Scientist: The target is the RNA polymerase sigma-35 factor from Bacillus: MAIDYVSPTLNQYKALIRKEANLYGDIRIAAVCGDYMKARDLKQEKKLMEVRIRIIEAAFVLKNKNKKEKTTA

The starting design is a 91-residue minibinder: SSKEKKEALLNSKAGKKLLEKYGDRVIAHIRENAKEDGKELSEKEVKEALGSWFLGYKALKVEDLKELKKPESDDQKEFNQDLIDFVKENN

How does it sit?

Colleague: Its helices cover two parts of the target, the loop from D4 to P8 and a largely hydrophobic helical stretch from L48 to K63. All structures and outcomes here are computed predictions, untested by experiment.

Scientist: What does Q76Y do in the binder's fifth helix?

Colleague: The variant is inferior by the score. Q76 rests against target Y5, whereas with tyrosine the model cannot place the binder reliably. The ring may be too bulky here.

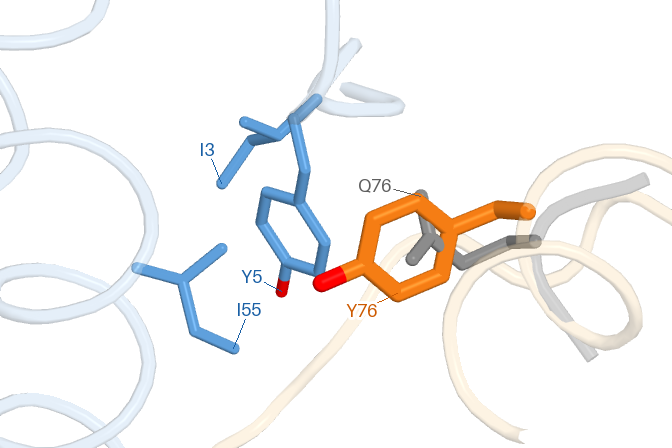
Q76Y overlaid on the earlier pose, with the old side chain gray, the new one orange and target I3, Y5 and I55 blue. Only one of the repeated predictions is pictured each time, with dashes for its possible hydrogen bonds; the text counts only contacts that most of the models share.

Scientist: And F79Q, in the same helix?

Colleague: Binding is less likely, by the model. F79 lies against target Y5 and V6, and glutamine leaves the pose uncertain, suggesting that this patch needs a large nonpolar surface.

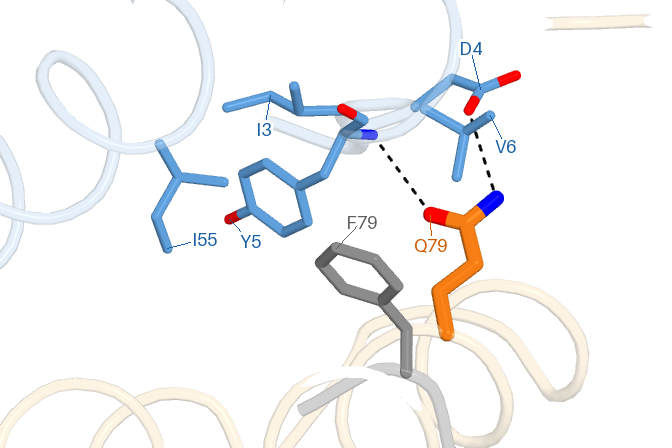
F79Q beside target Y5, V6 and I55.

Scientist: What about I30W in helix 2, together with F79A?

Colleague: That pair is far inferior by the score, with no dependable pose. I30 only grazes target L62, while alanine removes the ring covering target Y5 and V6. Either swap could contribute.

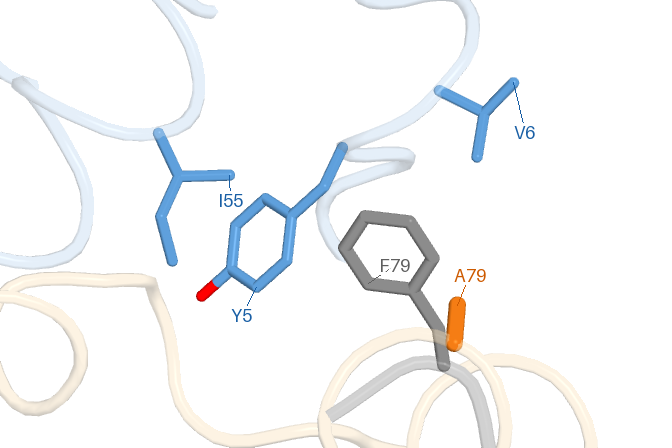
F79A overlaid on the earlier pose, near target Y5, V6 and I55.

Scientist: How does K70W fare in helix 4?

Colleague: It is about level by the score. Lysine hardly reaches target R52. Tryptophan meets target Y5, but binder Q76 loses that contact and binder L60 loses target R54, so the changes may cancel.

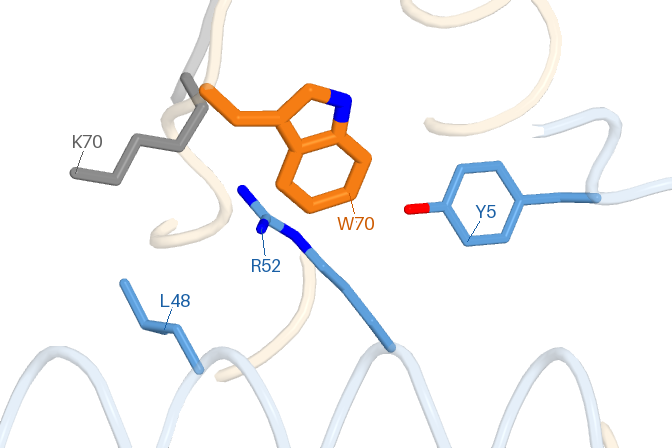
K70W with target Y5, L48 and R52.

Scientist: And R25H, in helix 2?

Colleague: The model finds it less likely to bind. R25 forms a salt bridge with target D4 and touches target V6. With histidine the pose is uncertain, plausibly because a shorter, mostly neutral side chain cannot keep that bridge.

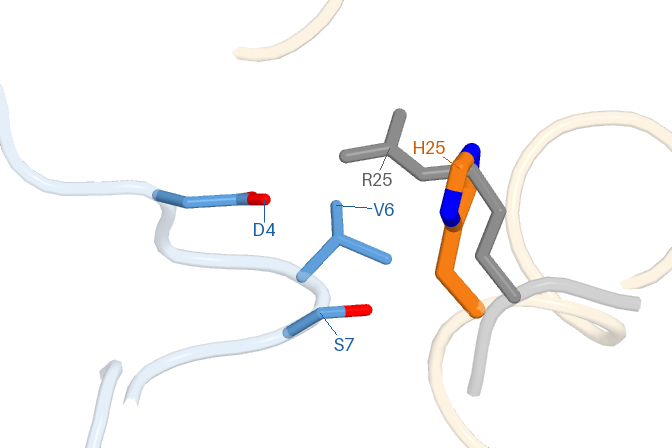
R25H overlaid on the earlier pose, near target D4, V6 and S7.

Scientist: What happens with W53Q in helix 3?

Colleague: This variant is superior by the score and becomes the best design so far. Glutamine keeps tryptophan's contacts with target A58 and A59. Binder H29 gains a hydrogen bond to the backbone of target P8, and binder N33 reaches target F60. Less bulk may let helix 2 settle closer.

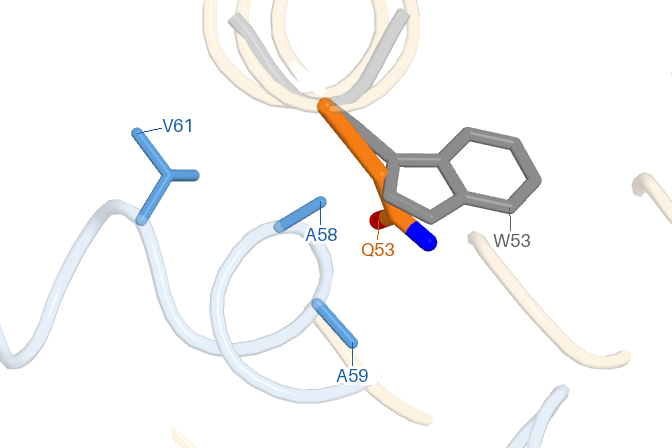
W53Q facing target A58, A59 and V61.

Scientist: Building on that, what does P71E do in helix 4?

Colleague: It makes binding far more likely, by the model, and is carried forward. Proline has no lasting target contact, while glutamate leans on target L48, although binder E36 loses a salt bridge with target K63. Replacing proline may also steady the helix.

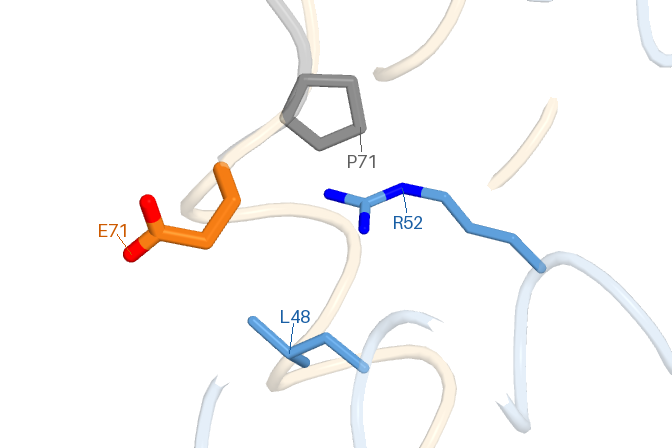
P71E near target L48 and R52, with the old binder overlaid on the new pose.

Scientist: And L68S, a turn away?

Colleague: By the score, it is far inferior. Leucine touches target V51 and R52, and serine keeps only V51. Hydrogen bonds also disappear from binder E72 to target Y5 and from binder Q76 to the backbone of target I3. Leucine's hydrophobic bulk probably anchors this region.

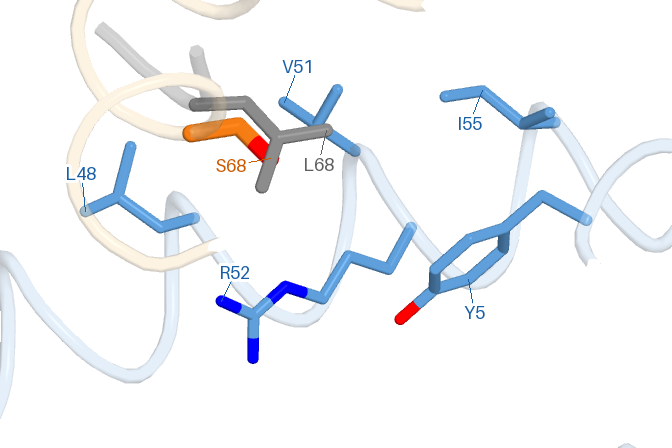
L68S among target L48, V51, R52 and I55.

Scientist: What about E48V in helix 3?

Colleague: The score is essentially unchanged. Neither side chain holds a contact with the target, which probably explains the tolerance.

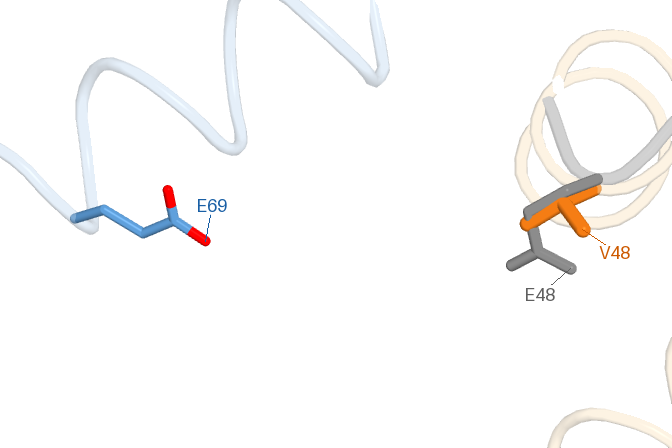
E48V shown with target E69.

Scientist: Suppose Q53A and E71L come together?

Colleague: The variant is far less likely to bind, by the model. Alanine only brushes target A58, where glutamine meets both A58 and A59. Leucine keeps the contact with target L48 but removes a charge. The two effects cannot be separated.

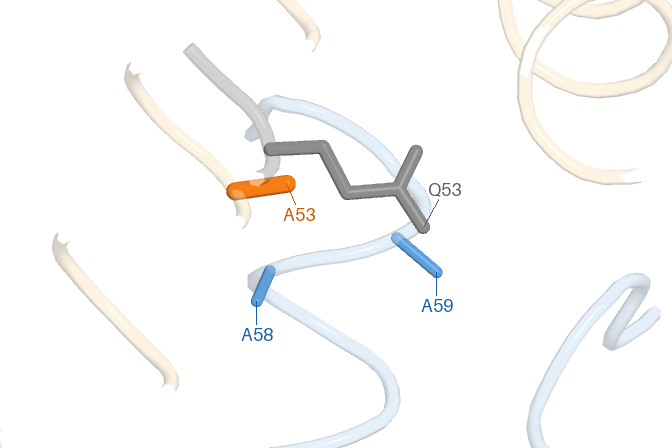
Q53A opposite target A58 and A59.

Scientist: How does H29N do in helix 2?

Colleague: It is comparable by the score. Asparagine gives up histidine's packing against target P8, A59 and F60, yet still touches target S7 and hydrogen-bonds to the P8 backbone. The ring appears dispensable.

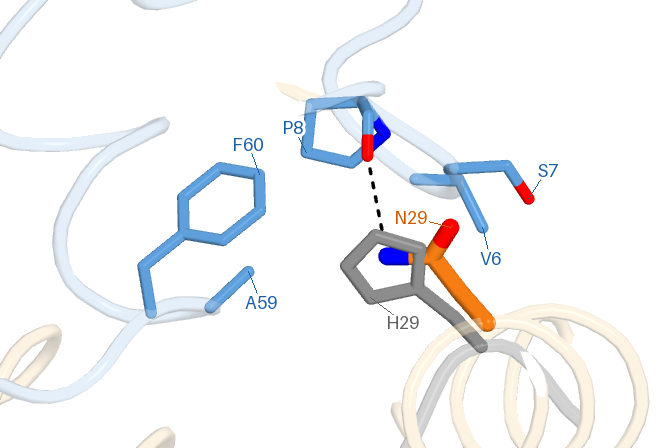
H29N near target S7, P8, A59 and F60.

Scientist: And H29L with L68W?

Colleague: Together they are far inferior by the score, and the binder's placement becomes unreliable. Leucine cannot make histidine's hydrogen bond to target P8, and tryptophan may crowd target V51 and R52, but neither swap is tested alone.

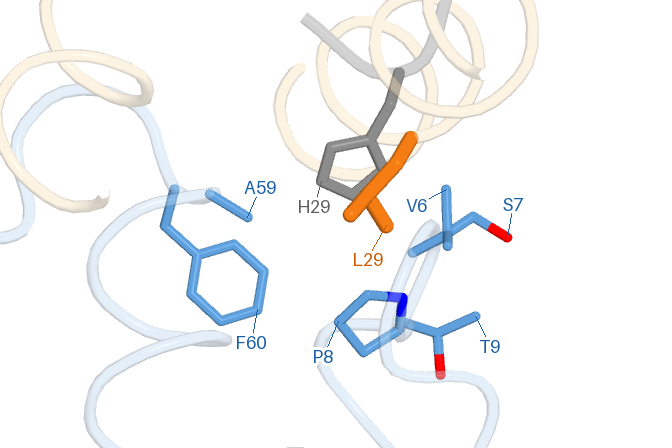
H29L beside target S7, P8, A59 and F60.

Scientist: What about A49N in helix 3 with N80I in helix 5?

Colleague: Binding is more likely, by the model, so both join the best design so far. N49 rests on target V61, which alanine only skims. N80 grazes target Y5 and I55, and I80 just Y5. Binder Q76 shifts its hydrogen bond from the backbone of target I3 to that of Y5. Neither swap can take sole credit.

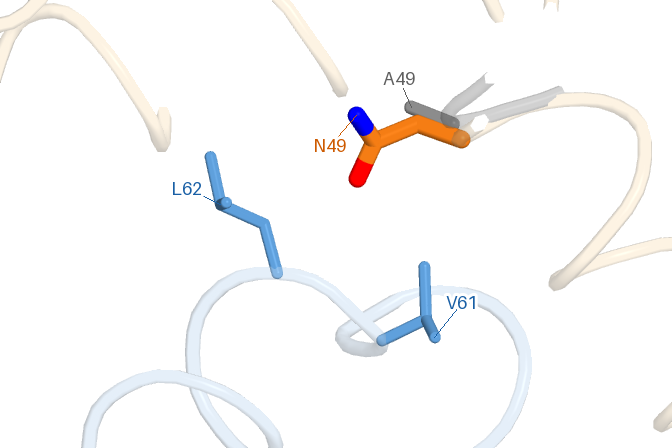
A49N next to target V61 and L62.

Scientist: From there, what does F79Y do?

Colleague: The score stays about even. Tyrosine covers target Y5 and V6 as phenylalanine does, though binder Q76 loses touch with target I3. Either ring seems to serve.

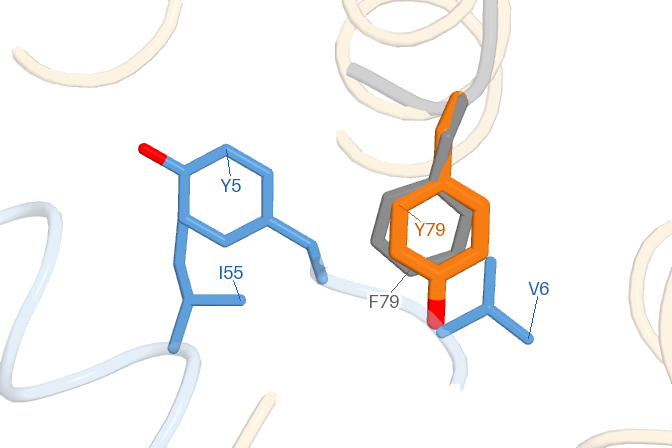
F79Y with target Y5, V6 and I55.

Scientist: And E72W, in the loop after helix 4?

Colleague: That swap is inferior by the score. E72 touches and hydrogen-bonds to target Y5 and forms a salt bridge with target R52. Tryptophan only lies against target I3, Y5 and R52. Binder L68 also loses target V51, and binder Q76 moves its hydrogen bond back to target I3 while no longer packing there. Added surface apparently cannot replace the polar pairings.

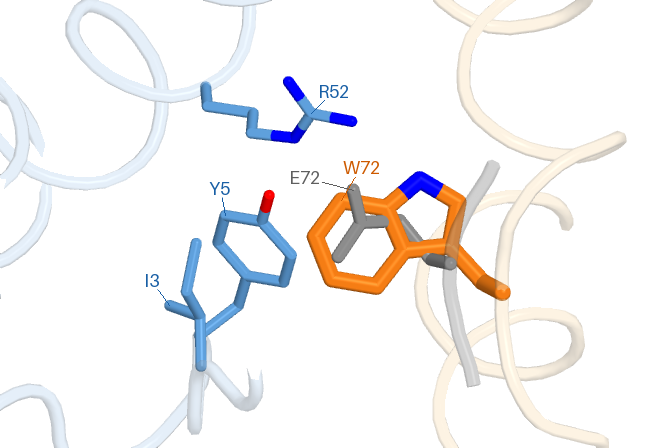
E72W among target I3, Y5 and R52.

Scientist: What does N49G do?

Colleague: It is about as likely to bind, by the model. Glycine trades the firm contact with target V61 for faint ones with V61 and L62, so that packing seems to matter little.

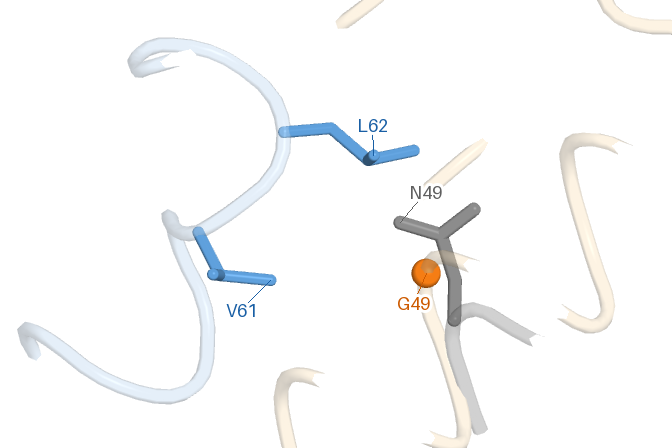
N49G near target V61 and L62.

Scientist: And H29V?

Colleague: The score is much the same. Of histidine's contacts, valine keeps only target S7, and the hydrogen bond to target P8 goes. Binder R25 gains a hydrogen bond to target S7, which may compensate.

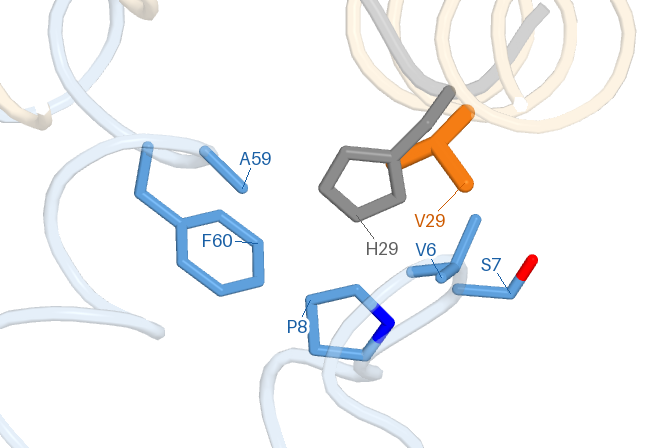
H29V with target S7, P8, A59 and F60.

Scientist: Which design is best overall?

Colleague: The one carrying A49N, W53Q, P71E and N80I, which is far superior to the start by the score and has a confidently predicted interface: SSKEKKEALLNSKAGKKLLEKYGDRVIAHIRENAKEDGKELSEKEVKENLGSQFLGYKALKVEDLKELKKEESDDQKEFIQDLIDFVKENN

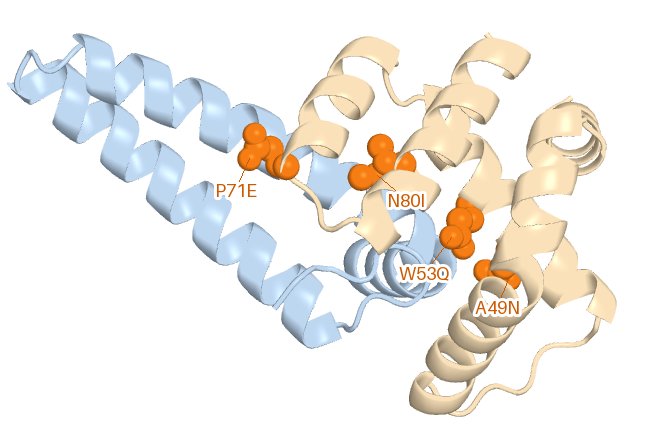
The final complex, with the target pale blue, the binder pale orange and side chains that differ from the start as orange spheres.

Scientist: So what does this target want from a binder?

Colleague: Along the target's loop, the predictions favor an aromatic ring at binder position 79 over target Y5 and V6, arginine at 25 opposite target D4, and glutamine at 76 reaching the backbone. Glutamate at binder position 72 links target Y5 and R52.

Along the target's helical stretch, they favor leucine at binder position 68 against target V51 and R52, glutamate rather than proline at 71 beside target L48, and glutamine rather than tryptophan at 53 over target A58 and A59. Binder positions 29, 48, 49 and 70 tolerate the single swaps tried. The predictions argue against trading the hydrophobic side chains at binder 68 and 79 for smaller polar ones, and against putting rings in place of the polar contacts at 25, 72 and 76.